# Minibinder variants against dihydrodipicolinate reductase

The target was dihydrodipicolinate reductase from Rhodobacterales.

Target sequence: MKLSGFLKALAVGITLTVPAMAQQVGRITSEEVFRAYALNRLWLADGGQVEIFADGRLRADWGGRILNAQWQWDAQRQMMCREGDFDGAARPYECQIISLTETGMSISRFEGRGPTFRFVEAVE

Starting binder sequence: MSREILRRYRLPVRDPEDPSRIYFLVVAETREGKQISLEYVGSGNEPPKPSRSAMREIVRRVQSQ

The two are predicted to dock like this:
């Protein structure tokens, strides 16, 4: 009988429903920490990945749709801001809150008023 | 966003993979949460990129405060 094995797998799955998003560690408020933490790493999210480069480029792949952008740090807003092209359509200038999380990094769009995307660094 | 800083402290974090490397973070606690910045006092152009293990240690140290 395989009922116990199924129950073990189900119990493990239930532990993943904790709101991991409440595991914010702190907002990154300086360019120096942002550059040290976020740049030149491959960041994986559900359904996509992001790289942020020291030369000012940002590239994301969301299910095969490509964001190519230029980013800069806005010290007054304490945010990363970017503008570019998403799959052939303009992606307007937008500033985003960058936070350190237990598992990596999060990005909150529209100056924190929009959706929050959570990333872990890809293992190589 | 609250600008009132309730507590502010320096948090030195040693890289577990390179003991010669220390990240000097500054943590500001506000009613809305912690803010993490760097008090860089060196003359280098850019702080060194933390290793993956250093990133995990930074998280652990900030959370234990």
């Amino acid at each position: 009988m395989k009922l116990s094995g199924f129950l073990k797998a189900l119990a493990v799955g239930i532990t993943l429903t904790v709101p991991a998003m409440a595991q914010q560690v702190g907002r990154i408020t300086s360019e120096e920490v942002f550059r040290a933490y976020a740049l030149n790493r491959l960041w994986l999210a559900d359904g996509g990945q992001v790289e942020i480069f020291a030369d000012g480029r940002l590239r994301a792949d969301w299910g095969g749709r490509i964001l190519n952008a230029q980013w800069q740090w806005d010290a007054q807003r304490q945010m990363m801001c970017r503008e570019g092209d998403f799959d052939g359509a303009a992606r307007p200038y937008e500033c985003q809150i960058i936070s350190l999380t237990e598992t990596g990094m999060s990005i909150s769009r529209f100056e924190g008023r929009g959706p929050t995307f959570r990333f872990v660094e890809a293992v190589e | 966003m609250s600008r009132e800083i309730l507590r502010r402290y320096r948090l030195p974090v040693r890289d577990p993979e390179d003991p010669s490397r220390i990240y000097f973070l500054v943590v500001a606690e506000t009613r809305e949460g912690k803010q993490i910045s760097l008090e860089y006092v060196g003359s280098g152009n850019e702080p060194p990129k933390p290793s993956r293990s250093a990133m995990r240690e930074i998280v652990r140290r900030v959370q234990s405060q």

All structures and binding outcomes here came from prediction, and none was measured.

## The binder's helix end and the loop before the helix

Round 1 tried Gln63→Asn, and the variant's predicted affinity came out far behind that of the starting design, which served as the first baseline. Gln63, near the end of the binder's helix, had rested against the target's Val25 and formed a hydrogen bond with its Glu102. Asparagine, one methylene shorter, kept the hydrogen bond but lost Val25. Binder Pro47 picked up contact with target Glu32 elsewhere, yet the change was dropped. Glutamine's extra length probably let it serve a polar and a nonpolar neighbour at once.

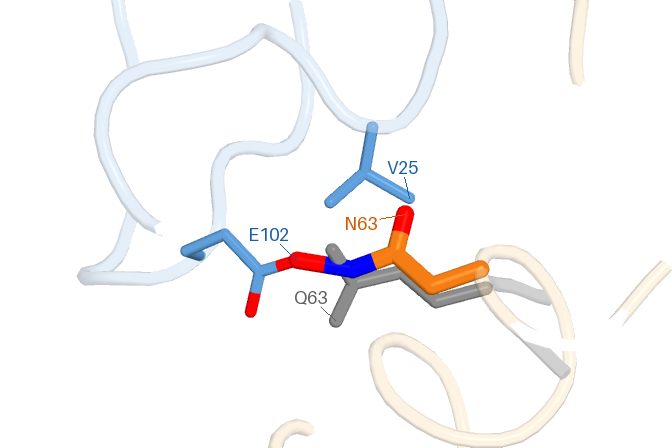
Gln63→Asn beside target Val25 and Glu102, with the old side chain in gray, the new one in orange and the target's residues in blue. The close-ups each come from a single predicted structure, whose polar contacts are dashed; the discussion ignores those that don't recur across predictions.

In round 2, Pro50→Ala sharply weakened predicted binding. Pro50, in the loop leading into the binder's helix, had lain against target Ala36 while its backbone hydrogen-bonded to target Arg41. The alanine variant could not be placed reliably on the target. A lone methyl group may have offered too little surface to hold the loop there, and proline stayed.

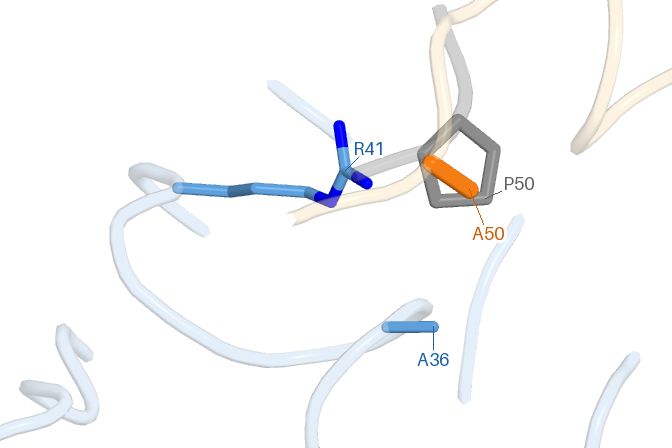
Pro50→Ala, shown with target Ala36 and Arg41.

## The binder's third strand and the adjoining loop

For Lys34→Glu in round 3, binding was expected to fall steeply. Lys34, on the binder's third strand, had paired backbone to backbone with target Arg27, and the variant had no dependable bound structure. Glutamate could in principle make the same backbone bond, so that contact did not explain the loss. The baseline kept lysine.

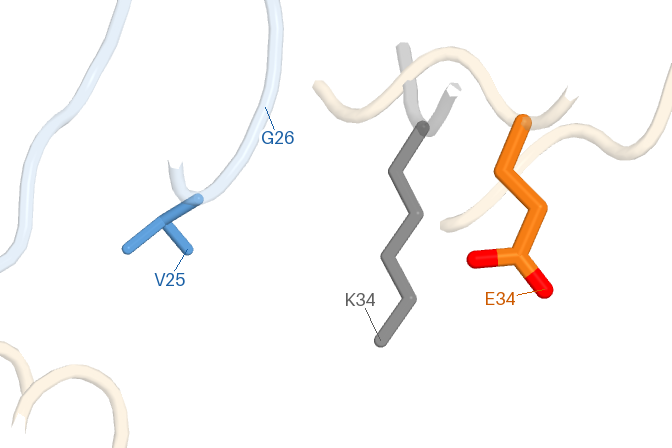
Lys34→Glu, with the variant laid onto the earlier design's pose near target Val25 and Gly26.

Round 4 moved one residue along with Gln35→Glu, which seemed to help binding in the prediction. Both the old and the new side chain lay against target Thr29, so the contacts gave no clear reason. The added negative charge may have suited the nearby target Arg27, although no salt bridge appeared. This variant became the baseline.

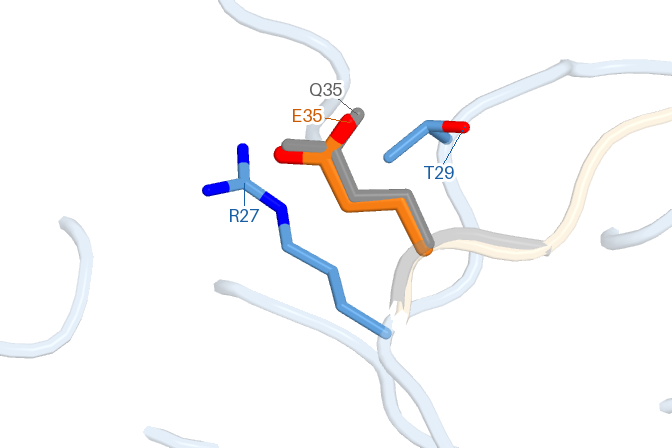
Gln35→Glu, shown with target Arg27 and Thr29.

Following Gly44→Pro and Pro50→Met, made together in round 5, the modelled complex was more stable. Binder residue 44, in the loop, made no lasting contact with the target in either form. Met50 kept proline's contacts with target Ala36 and Arg41, reached further to target Tyr37, and added a backbone-to-backbone hydrogen bond with Ala36. Meanwhile, binder Val59 lost touch with target Leu100.

Methionine has a backbone NH that proline lacks, but so did the alanine of round 2, which suggested that the long nonpolar side chain mattered too. Pro44 might also have stiffened the loop. Neither change was tested alone, so the gain belonged to the pair, and both entered the baseline.

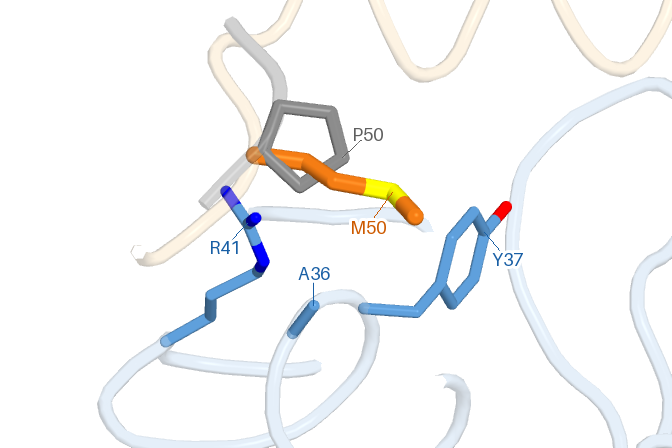
Pro50→Met, shown with target Ala36, Tyr37 and Arg41.

Round 6 combined Ile36→Thr with Gln63→Asn, and predicted affinity ended up well below the baseline's. Binder Ile36 had covered target Gly26, with its backbone hydrogen-bonded to target Arg27 and Thr29, while Gln63 had bridged target Val25 and Glu102. No trustworthy binding mode emerged for the variant. Threonine put a hydroxyl into a nonpolar contact, but Asn63 had already been costly alone, so threonine's share was unknown. Neither change was kept.

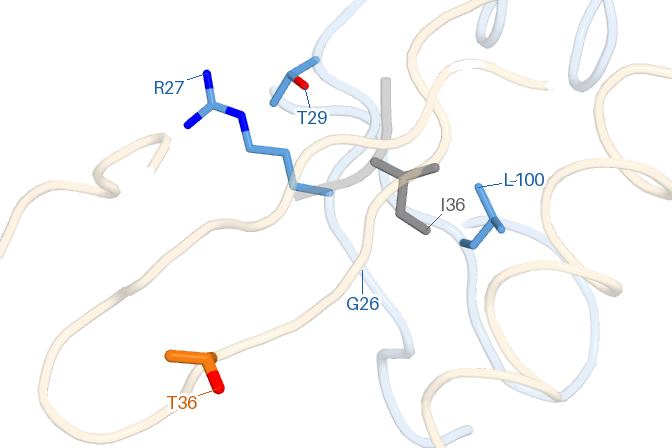
Ile36→Thr, with the variant laid onto the earlier design's pose beside target Gly26, Arg27, Thr29 and Leu100.

In round 7, Lys34→Glu together with Glu46→Arg greatly weakened binding in the model. In the baseline, Lys34 paired with the backbone of target Arg27, and Glu46, in the binder's loop, only grazed target Arg35. The variant's position on the target was uncertain. An arginine facing Arg35 could have been repelled, but Glu34 had caused a similar loss by itself in round 3. Both changes were set aside.

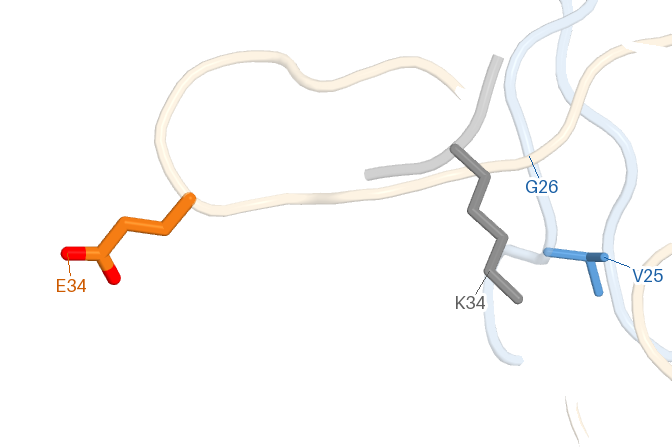
Lys34→Glu, with the variant superimposed on the earlier design's pose alongside target Val25 and Gly26.

With Ile36→Asn in round 8, the model expected a large drop in binding. Isoleucine's contact with target Gly26 and its backbone bonds to target Arg27 and Thr29 gave way to a complex that could not be modelled with confidence. This time position 36 had changed alone. Isoleucine is nonpolar and favors strands, whereas asparagine is polar and suits them poorly, so both the packing and the strand pairing may have suffered. Ile36 remained.

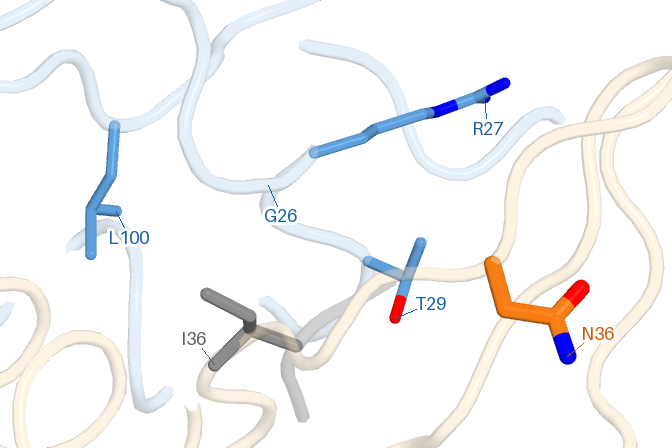
Ile36→Asn, with the variant laid onto the earlier design's pose next to target Gly26, Arg27, Thr29 and Leu100.

## The binder's loop and the residues flanking it

Round 9 paired Pro47→Arg with Arg52→Ala, which appeared to hurt predicted binding badly. Pro47, in the binder's loop, had brushed target Glu32 and Ala36. Arg52, early in the binder's helix, had lain along target Glu121 and Val123, formed a salt bridge with Glu121 and hydrogen-bonded to the backbone of target Ala122. Neither replacement held a consistent contact, and binder Met55 also came away from target Trp43. Alanine was presumably too short to reach the target, but the loss could not be divided between the two changes. The baseline stood.

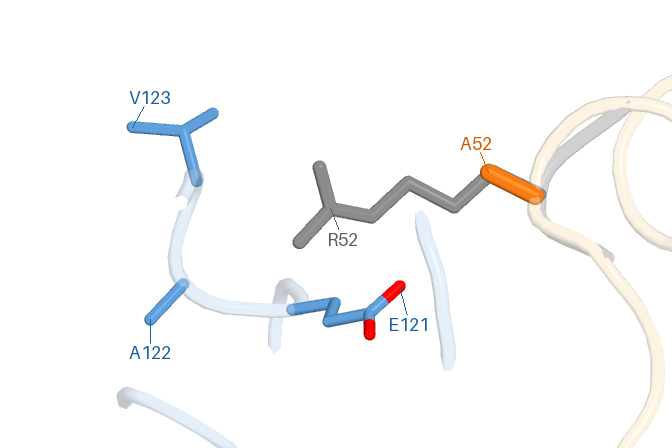
Arg52→Ala, shown with target Glu121, Ala122 and Val123.

After Leu38→Trp and Glu46→Asp in round 10, the computed complex was much less stable. Leu38, on the binder's third strand, had nestled against target Glu32 and Val33 and made a backbone hydrogen bond to target Ser30. Glu46 had only skimmed target Arg35. The variant found no convincing placement. The bulky tryptophan may have crowded the start of the target's helix, although the shorter acid at 46 could have contributed. Neither change went forward.

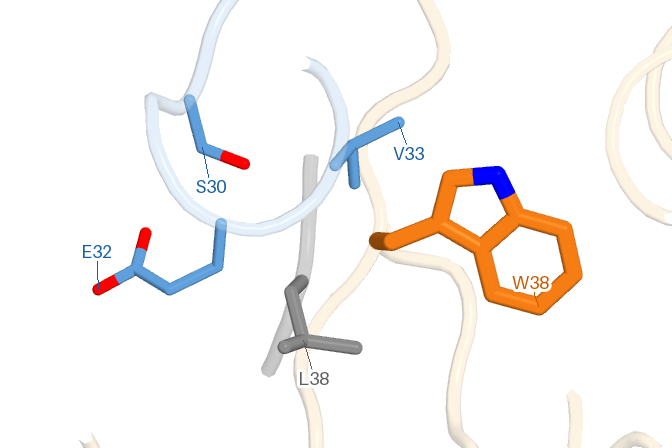
Leu38→Trp, with the variant laid onto the earlier design's pose near target Ser30, Glu32 and Val33.

Round 11 tested Pro48→Leu, whose predicted affinity came out about even with the baseline's. Proline at this binder loop position had made only glancing contact with target Ala36, and leucine made similarly faint contact with Ala36 and Arg35. The position apparently lay at the rim of the interface, where a larger nonpolar side chain had little to bury. Proline was retained.

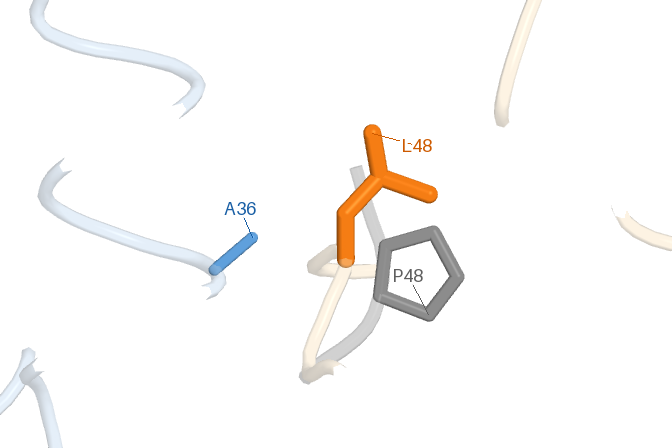
Pro48→Leu, shown with target Ala36.

In round 12, Val41→Pro strengthened predicted binding. Val41, in the binder's loop, had no persistent contact with the target, and proline only just reached target Glu32. Next door, however, the backbone of binder Gly42 gained a hydrogen bond to Glu32. Proline restricts backbone rotation, so it may have worked by holding its neighbour in a useful orientation. The variant became the new baseline.

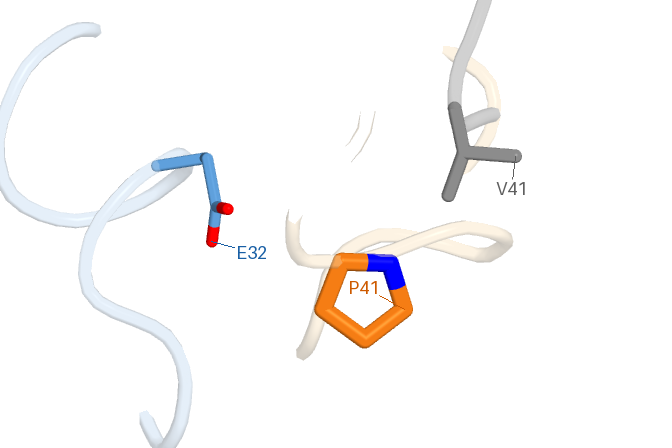
Val41→Pro beside target Glu32, with the old binder laid onto the new pose.

For Glu46→Asp, made alone in round 13, binding was predicted to fall. In the current baseline, binder Glu46 formed a salt bridge with target Arg35, whereas aspartate made no steady contact. The charge was the same, so the shorter reach was a plausible cause, though the contacts could not prove it. Glu46 stayed.

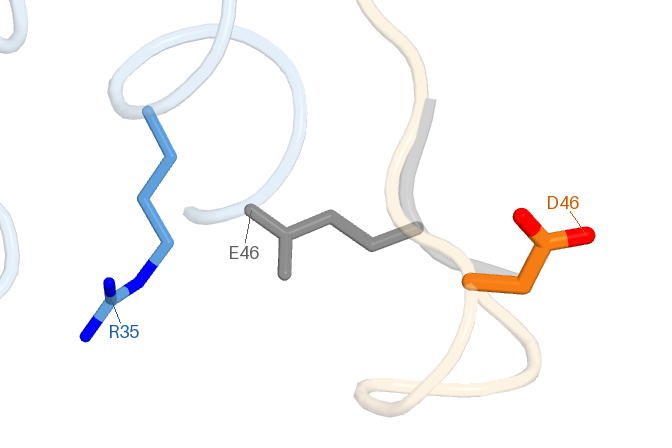
Glu46→Asp, shown with target Arg35.

## Binder positions 52 and 34

Round 14 made Arg52→Lys, which seemed to matter little for predicted binding. Lysine still lay against target Glu121 and hydrogen-bonded to the backbone of target Ala122, but it lacked arginine's salt bridge to Glu121. The bridge between binder Glu46 and target Arg35 also disappeared. Neither bridge therefore looked essential, and the loss of the latter may not have been the whole explanation in round 13. The baseline kept arginine.

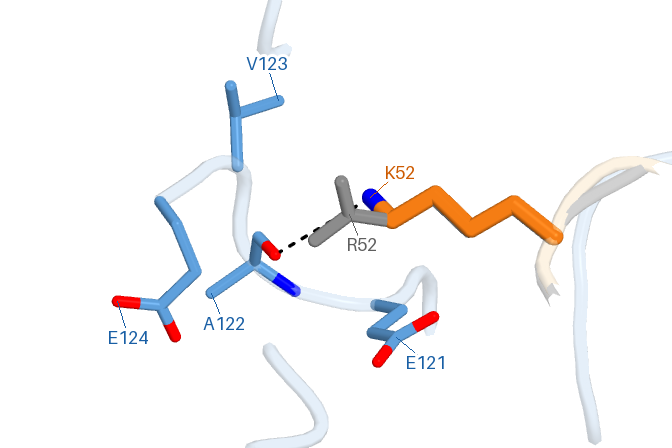
Arg52→Lys, shown with target Glu121, Ala122, Val123 and Glu124.

Following Lys34→Tyr in round 15, the predicted complex was far less stable. Tyrosine preserved lysine's backbone pairing with target Arg27, so the contacts again left the result unexplained. Both glutamate and tyrosine had removed a positive charge, which hinted that lysine's charge or flexibility mattered, perhaps within the binder itself. Lys34 was kept.

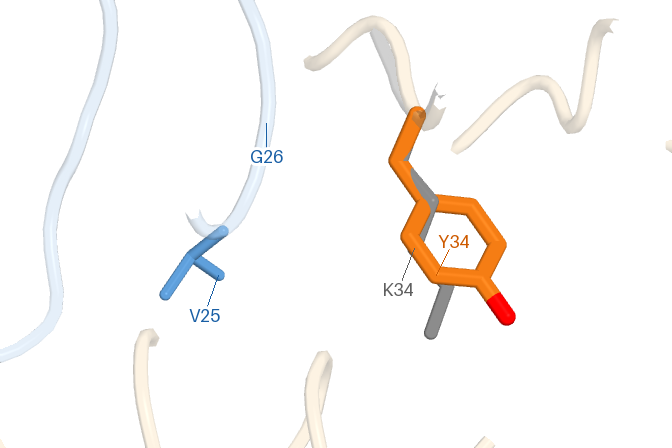
Lys34→Tyr, shown with target Val25 and Gly26.

Round 16 tried Arg52→Gln, and its computed affinity was roughly level with the baseline's. Glutamine stayed against target Glu121 and replaced the salt bridge with a hydrogen bond. The bond to target Ala122 went, as did the contact between binder Met55 and target Trp43. Together with the lysine result, this suggested that a long polar side chain was enough here, even without a charge. Arg52 stayed in place.

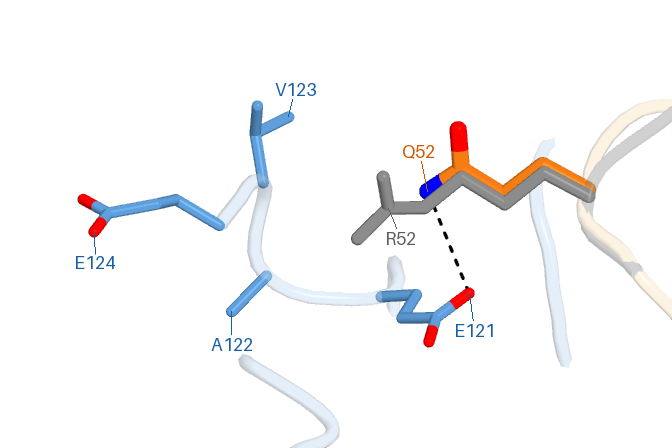
Arg52→Gln, shown with target Glu121, Ala122, Val123 and Glu124.

## The resulting interface

The best design overall was the baseline from round 12, carrying Gln35→Glu, Val41→Pro, Gly44→Pro and Pro50→Met. It was predicted to bind far better than the starting design, and its interface was modelled with confidence.

Final binder sequence: MSREILRRYRLPVRDPEDPSRIYFLVVAETREGKEISLEYPGSPNEPPKMSRSAMREIVRRVQSQ

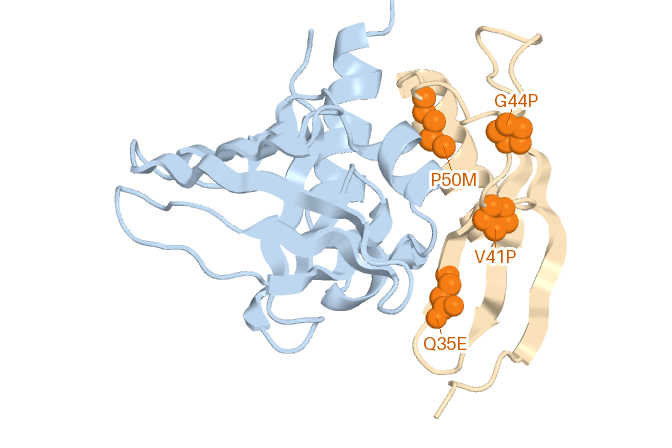
The whole final complex, with the target in pale blue, the binder in pale orange and the side chains that differ from the start as orange spheres.

The predictions favored a binder strand, residues 34 to 38, that ran along the target's backbone from Arg27 to Ser30. It did best with lysine at 34, glutamate at 35, nonpolar isoleucine at 36 against target Gly26 and Leu100, and leucine at 38 against target Glu32.

In the binder's loop, they favored proline at 41 beside the Gly42 bond to target Glu32, and a full-length glutamate at 46 facing target Arg35. Methionine at 50, accompanied by Pro44, covered target Ala36 and Tyr37, while position 48 accepted proline or leucine.

In the binder's helix, position 52 accepted arginine, lysine or glutamine against target Glu121, and position 63 preferred glutamine, which reached both target Val25 and Glu102. Binder Met55, against target Tyr37, Arg41 and Trp43, and binder Val62, against target Val25, added packing but were never varied.

The changes to avoid, on these predictions, were glutamate or tyrosine at 34, asparagine at 36, and shorter side chains at 46, 50 and 63. Thr36, Trp38, Arg46, Arg47 and Ala52 appeared only in paired changes that fared poorly, so the case against each was less certain.